User: How does this starting antibody Fv sit on its target, an EfeO-type cupredoxin-like domain-containing protein from unclassified Azospirillum?

Target: MLRFASGVLAVLAAGTVQAGETVVSIANYRYDRQTVVVKAGDTVEWRNDEKRTSHDITFMEGGAASERLMPGDAFRRTFAAPGRYPYVCEAHKERPEMKGEVVVEP

Starting design: VH: QVQLVQSGAEVKKPGASVKVSCKASGYTSADDASSWVRQAPGQGLEWMGWIEASRGATSYNQKLQGRVTMTTDTSTSTAYMELRSLRSDDTAVYYCARDTEENLGSLDYWGQGTLVTVSS VL: DIVMTQSPDSLAVSLGERATINCKSSQSLLYKLKGKYLLTWYQQKPGQPPKLLIYWASNRASGVPDRFSGSGSGTDFTLTISSLQAEDVAVYYCQSYYDDAYTFGQGTKLEIK

Predicted structure:
Amino acid sequence: MLRFASGVLAVLAAGTVQAGETVVSIANYRYDRQTVVVKAGDTVEWRNDEKRTSHDITFMEGGAASERLMPGDAFRRTFAAPGRYPYVCEAHKERPEMKGEVVVEP
Amino acid sequence: QVQLVQSGAEVKKPGASVKVSCKASGYTSADDASSWVRQAPGQGLEWMGWIEASRGATSYNQKLQGRVTMTTDTSTSTAYMELRSLRSDDTAVYYCARDTEENLGSLDYWGQGTLVTVSS
Amino acid sequence: DIVMTQSPDSLAVSLGERATINCKSSQSLLYKLKGKYLLTWYQQKPGQPPKLLIYWASNRASGVPDRFSGSGSGTDFTLTISSLQAEDVAVYYCQSYYDDAYTFGQGTKLEIK
């Protein structure tokens, strides 16, 4: 069973293999990481961990966007094609930390 | 048991600013928010914005066009609302109210109100 | 922007009779995670701040008498007073929470017939 794929830091527990799903937490007007590296076929889940503020995931290319995420809601997207998928929270796009990117490797 | 006590009535001229305070007693939570709601004489309720005490996160009514700033002082359990560039139609009773995450979207407790009169 | 519309603007009801106040939002108020609607009812008497009656469309606030109830879903909501008492004379407001903003209805004035 795949639990984690991590491209954030080279420090890894030996023997862990993860594919398929990465979680991005949204809190304090921030995606918890600005760049998410995954492989083609992987899924990214954005979870709104704010206490009262809503957010979204609006992709810059292709017009894809999540619904508004209320506290505790999540949005999931599976990435089939390699490439770069930049996104913002539309309501909070003036904030640098409310911008992000999924990088999909072959 | 929770009480919200607001600063006293104010008389202002057009173009001035007003800053109303709201002190909470009984208890405070880091995740509580202060909402500000005003009511012009004989009119309904108008939400002005909220501020979350612990993080300073805010949301403002767009109709106020950036004239409002809300702040908190957690050391004194006091929230502040400043309304700038006052006009005569800003004459109203200004309320603070507690906005808790437990009852997302509702205002449990209200201050006594602060009358702000804007006249030449 | 969300629009909140109450009906009627005013009504008169005899003591002991049922009073019904409606509220409509221009957007669904569903909070999917909780299965609840972010719609609140307040009572306001002259010279006083508003008082919370109902939160999440149907939950009675602490200390609110059983004769007050809320119902509805989606965009259409109702406040019911099952047996009107003299102390229930007030203006009643609905209020939504949507896109990090609160919006009040225009209010409904309730009087004794």

Reply: Heavy-chain A33, W50, D99 and L104 gather around target R52, with D99 forming a salt bridge. Heavy-chain CDR2 reaches target N28 and Y29, while the light chain covers target R52 to S54 and much of E67 to G72. Numbering is sequential along each chain. All structures and binding outcomes here are computed predictions, not laboratory measurements.

User: The first round changes heavy-chain E to Y at position 101 and L to E at 104, plus light-chain Y to S at 97 and Y to F at 102. Does it gain or lose affinity?

Reply: Heavy-chain L104 rests against target R52 and P71, and light-chain Y97 contacts target R52 and M70; the other two only graze the target. The variant loses predicted affinity and has no reliable pose to explain why. The starting design remains the parent sequence.

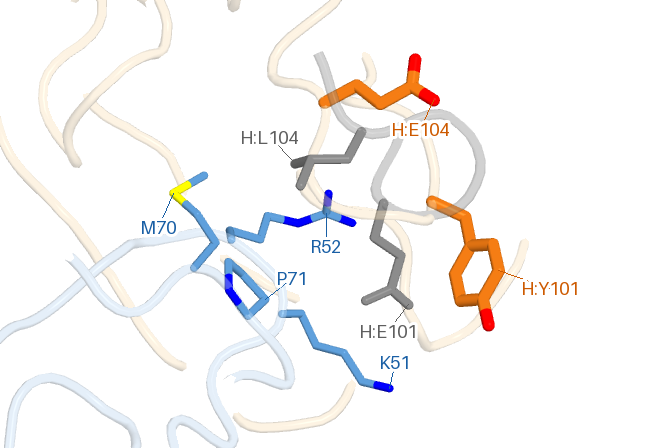
Heavy-chain L to E at 104 and E to Y at 101 near target K51, R52 and P71, with old side chains gray, new ones orange and target residues blue. In every panel, a dashed line is a polar contact in that particular model; some don't hold up in repeat predictions, and the text doesn't count them.

User: Are heavy-chain A to S at position 33, E to D at 52 and L to F at 104, with light-chain Y to V at 97, likely to strengthen binding?

Reply: All four original residues border target R52. No, predicted binding is far weaker, so the parent sequence stays. No dependable pose emerges, though disturbing the fit around that arginine is a plausible cause.

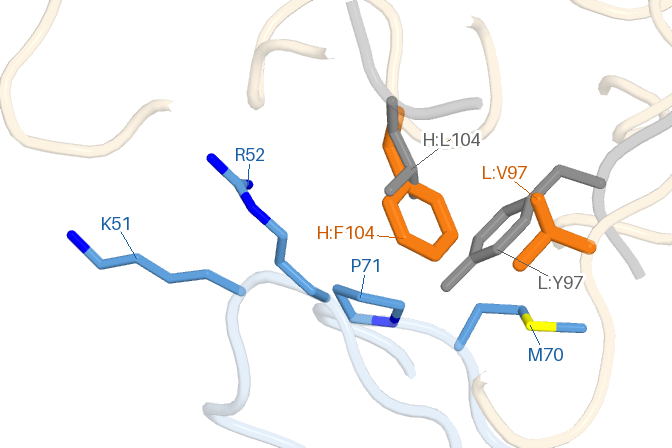
Heavy-chain L to F at 104 and light-chain Y to V at 97, near target R52, M70 and P71.

User: With light-chain D to E at position 100, would the binder hold on more firmly?

Reply: The aspartate touches target T53 and hydrogen-bonds to S54. No, the modelled hold is about as firm, and the substitution is dropped. The longer glutamate keeps target T53 and bonds to H92 instead, apparently an even trade.

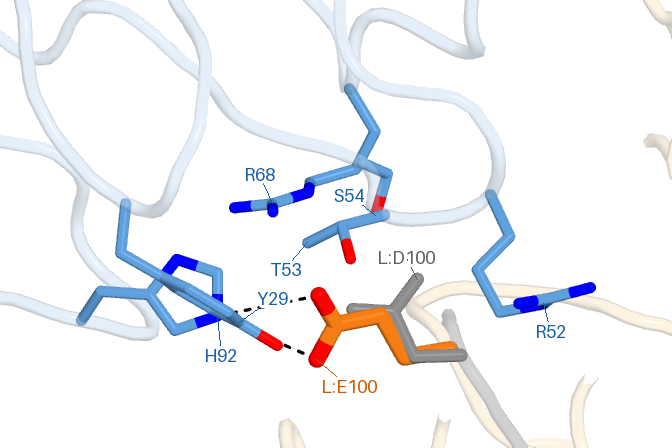
Light-chain D to E at 100, near target T53, S54 and H92.

User: Would heavy-chain R to Y at position 55 outcompete the parent sequence?

Reply: The arginine hydrogen-bonds to target N28. Yes, the variant is predicted to win and becomes the parent sequence. Tyrosine keeps that bond and lies against target N28 and Y29, so added packing probably helps. Meanwhile, target R68 switches its salt bridge from light-chain D99 to D100.

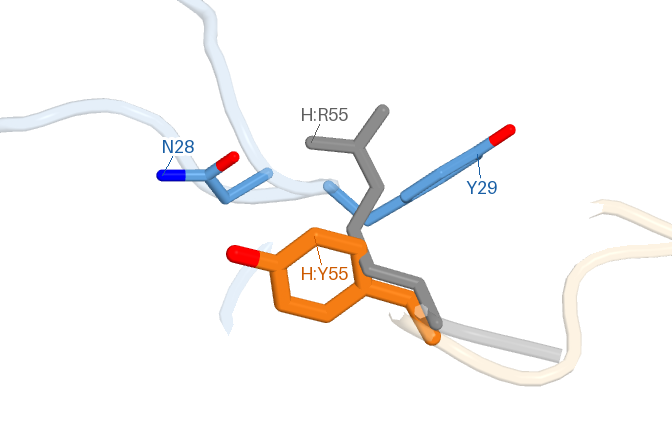
Heavy-chain R to Y at 55 near target N28 and Y29, with the old binder overlaid on the new pose.

User: Rate heavy-chain A to D at position 33 with light-chain Y to I at 31.

Reply: The alanine touches target R52, and the tyrosine bonds to the backbone of target P71. The pair is predicted to be neutral and is not kept. Aspartate forms salt bridges with target K51 and R52, and isoleucine meets target M70 and G72. However, heavy-chain E101 loses its own bridge to target K51, so gains and losses may cancel.

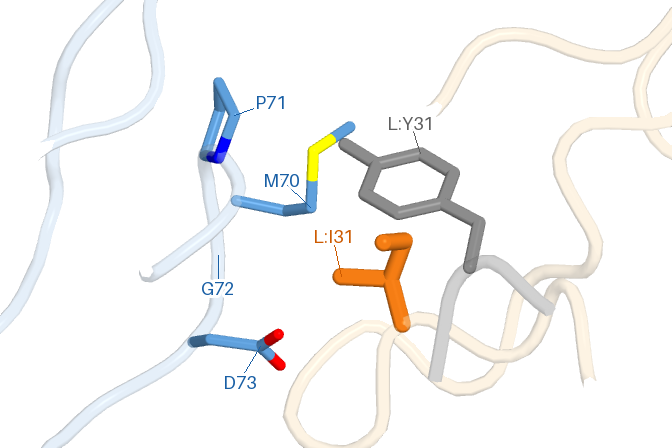
Light-chain Y to I at 31, near target M70, P71 and G72.

User: How is the thermodynamic favourability of binding affected by heavy-chain T to S at position 100, with light-chain Y to L at 31, L to H at 38 and D to E at 100?

Reply: Light-chain Y31 bonds to target P71, and light-chain D100 holds target T53, S54 and R68; the others make little contact. Computed favourability goes down, so the parent sequence stands. Glutamate preserves the aspartate's contacts, but leucine cannot replace the tyrosine's hydrogen bond, and heavy-chain D31 releases target K51 and R52. Either loss could contribute.

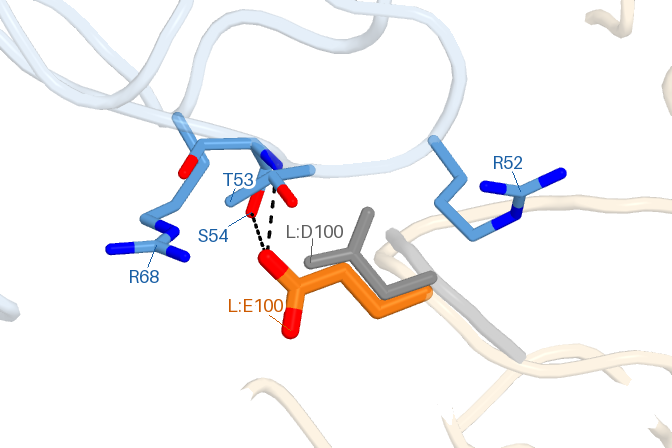
Light-chain D to E at 100 near target S54 and R68, with the old binder overlaid on the new pose.

User: Tell me whether affinity rises or falls with heavy-chain Y to R at position 55 and L to M at 104, plus light-chain Y to F at 31 and D to G at 100.

Reply: The outgoing residues span the site, touching target N28, Y29, R52 to S54, R68 and P71. Predicted affinity falls sharply, and the variant is discarded. Its pose is uncertain, but removing a hydrogen-bonding hydroxyl and carboxylate from the light chain may be costly.

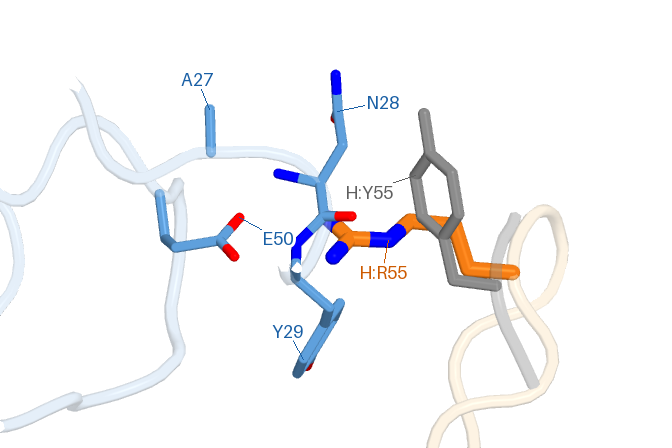
Heavy-chain Y to R at 55 near target N28 and Y29, with the variant overlaid on the earlier pose.

User: Is heavy-chain D to W at position 31 likely to strengthen binding?

Reply: The aspartate forms a salt bridge with target K51 and a backbone bond to R52. No, the prediction is neutral, and the parent sequence stays. Tryptophan finds no lasting contact, suggesting that this bridge is dispensable or offset by small gains elsewhere.

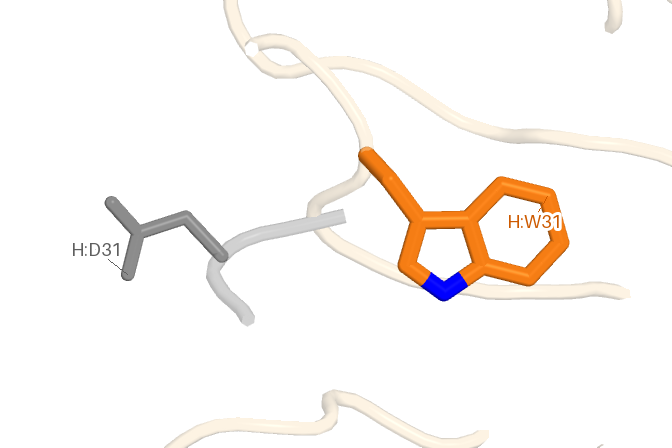
Heavy-chain D to W at 31, with the old binder overlaid on the new pose and no target residue near enough to draw.

User: Would heavy-chain A to P at position 57 with light-chain Y to S at 31 give a firmer hold?

Reply: The alanine sits against target Y29, and the tyrosine bonds to target P71. No, the modelled hold is less firm, so neither is kept. Proline retains the alanine's contact, but serine seems too short to make the tyrosine's bond.

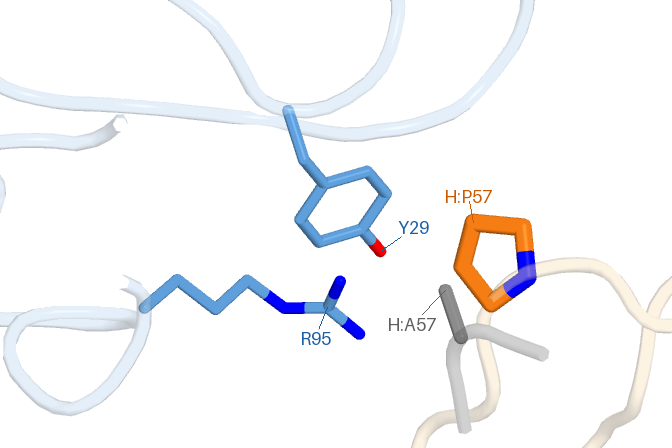
Heavy-chain A to P at 57, near target Y29 and R95.

User: Would light-chain L to S at position 33 with Y to R at 97 outcompete the parent sequence?

Reply: The leucine touches target G72; the tyrosine contacts target M70 and bonds to the R52 backbone. Yes, it is expected to, and this becomes the parent sequence. Serine adds hydrogen bonds to target P71 and D73, while arginine keeps the tyrosine's contacts despite the like charge of target R52. The serine's bonds may explain the gain, but neither substitution is tested alone.

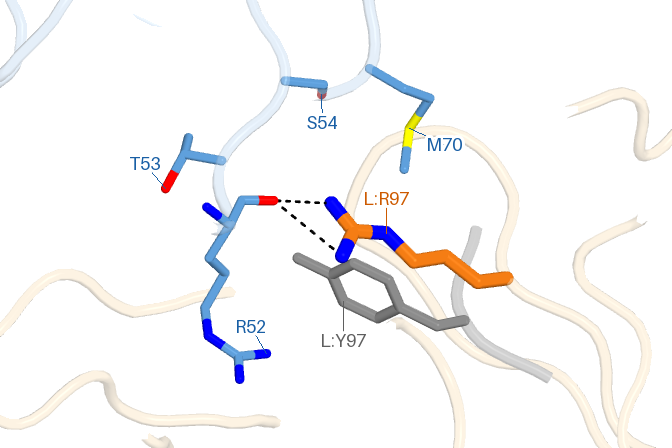
Light-chain Y to R at 97, near target R52 and M70.

User: Rate heavy-chain Y to F at position 55 and E to D at 101, with light-chain S to D at 33 and D to G at 100.

Reply: The heavy-chain pair touches target N28, Y29 and K51; the light-chain pair holds target P71 to D73, T53, S54 and R68. This round is predicted to be very harmful and is dropped. No trustworthy pose results, though an acid beside target D73 could be repelled, and glycine has no side chain to offer target S54.

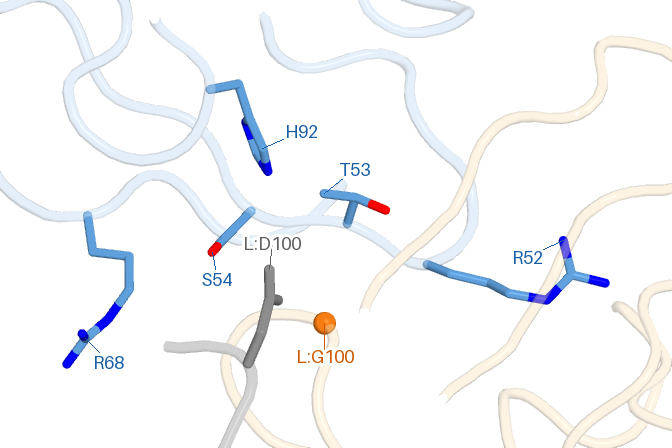
Light-chain D to G at 100, near target T53, S54 and R68.

User: What happens to binding favourability with heavy-chain L to Y at position 104 and light-chain D to A at 100?

Reply: The leucine touches target P71, and the aspartate engages target T53, S54 and R68. Computed favourability drops steeply, leaving the parent sequence in place. Tyrosine adds contacts with target R52 and M70, but alanine loses the aspartate's polar bonds, and bonds to target N28 and P71 disappear elsewhere. The missing carboxylate, the bulkier ring or both may be responsible.

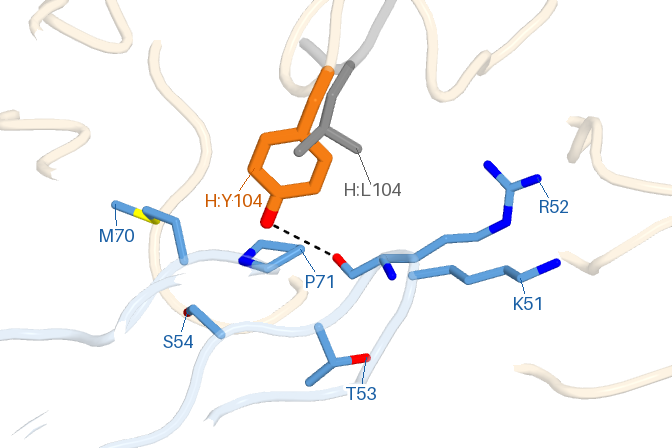
Heavy-chain L to Y at 104, near target R52, M70 and P71.

User: Is affinity gained or lost with heavy-chain A to D at position 33, E to Y at 52 and E to Y at 101, plus light-chain R to E at 97?

Reply: The heavy-chain residues line target K51 and R52, and the arginine contacts target R52 and M70. Much predicted affinity is lost, so nothing carries forward. New salt bridges form to target R52 and R68, but light-chain 97 abandons its old partners, and the heavy chain loses bonds to target K51 and N28. Matching charges apparently cannot make up for that rearrangement.

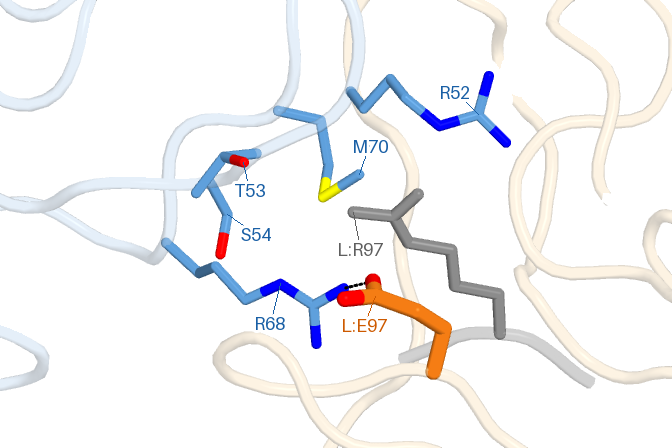
Light-chain R to E at 97, near target R52, R68 and M70.

User: Are heavy-chain Y to E at position 55 and A to S at 57, with light-chain R to Y at 97 and D to Q at 99, likely to strengthen binding?

Reply: The heavy-chain pair covers target N28 and Y29; the light-chain pair meets target R52, M70 and R68. No, predicted binding is about level, and the parent sequence stays. Glutamate only brushes target N28 and glutamine gives up the R68 salt bridge, while serine and tyrosine preserve existing contacts. The contacts do not explain why those losses cost so little.

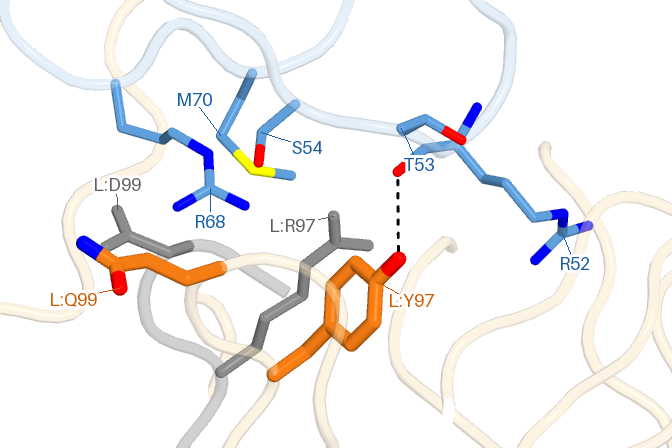
Light-chain R to Y at 97 and D to Q at 99, near target R52, R68 and M70.

User: Would the binder hold more firmly with heavy-chain Y to R at position 55, G to D at 56 and A to S at 57, plus light-chain D to Q at 99?

Reply: The tyrosine and alanine cover target N28 and Y29, the glycine has no stable partner, and the aspartate pairs with target R68. Yes, the modelled hold is firmer, making this the parent sequence. Arginine keeps the bond to target N28 despite nearby K51, and the new aspartate only skims target R95. Serine and glutamine hydrogen-bond to target Y29 and R68, which may help, although the same two substitutions bring no net gain in the previous round.

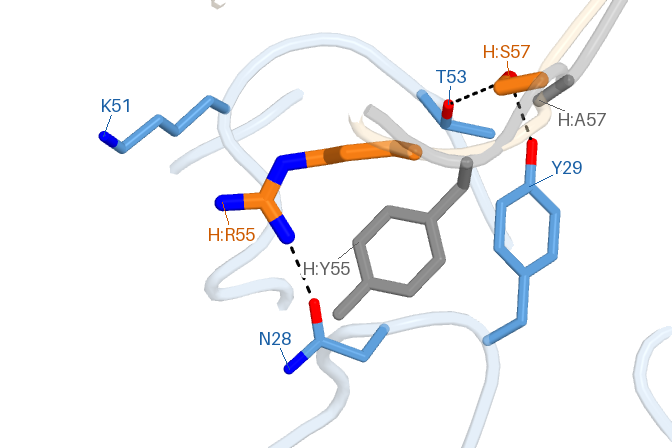
Heavy-chain Y to R at 55 and A to S at 57, near target N28, Y29 and K51.

User: Would heavy-chain S to A at position 57, T to L at 100 and E to L at 101, with light-chain D to N at 100, outcompete the parent sequence?

Reply: In that order, the old residues bond to target Y29, graze R52, touch K51 and hold T53 and S54. No, the variant is predicted to lose heavily and is set aside. Asparagine keeps the bonds to target S54, but the Y29 bond vanishes and heavy-chain L104 leaves target P71. Removing two acids near a positively charged patch may also hurt.

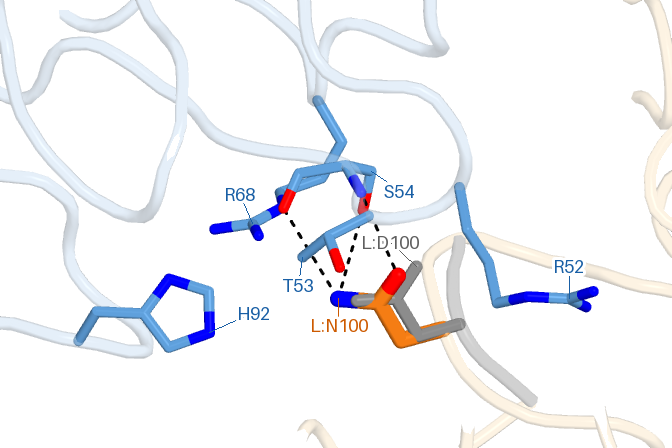
Light-chain D to N at 100, near target T53, S54 and R68.

User: Which design comes out best overall?

Reply: The design from round fifteen is predicted to bind far better than the start. It carries heavy-chain D56 and S57 with light-chain S33, R97 and Q99, while heavy-chain 55 is back to arginine.

Final design: VH: QVQLVQSGAEVKKPGASVKVSCKASGYTSADDASSWVRQAPGQGLEWMGWIEASRDSTSYNQKLQGRVTMTTDTSTSTAYMELRSLRSDDTAVYYCARDTEENLGSLDYWGQGTLVTVSS VL: DIVMTQSPDSLAVSLGERATINCKSSQSLLYKSKGKYLLTWYQQKPGQPPKLLIYWASNRASGVPDRFSGSGSGTDFTLTISSLQAEDVAVYYCQSRYQDAYTFGQGTKLEIK

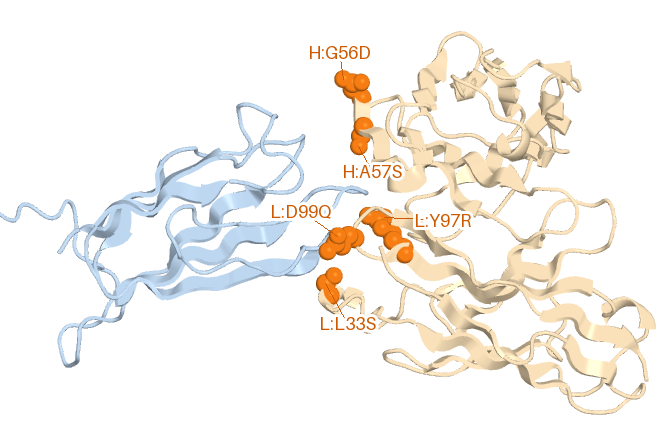
The final complex, with the target pale blue, the binder pale orange and side chains that differ from the start as orange spheres.

User: What does this target want from a binder?

Reply: The predictions favour enclosing target R52 with small heavy-chain A33, aromatic W50 and acidic D99, while heavy-chain L104 rests on target P71. Around that core they favour hydrogen bonds: light-chain Y31 and S33 along target P71 to D73, light-chain R97 or Y97 to the target R52 backbone, and an acid at light-chain 100 beside target S54. Heavy-chain R55 or Y55 suits target N28, and in some combinations heavy-chain S57 and light-chain Q99 add bonds to target Y29 and R68.

They disfavour removing the acid at light-chain 100 or replacing heavy-chain E101 or L104, although that evidence comes entirely from combined substitutions. Extra salt bridges bring no predicted benefit in the rounds where they come at the expense of existing contacts.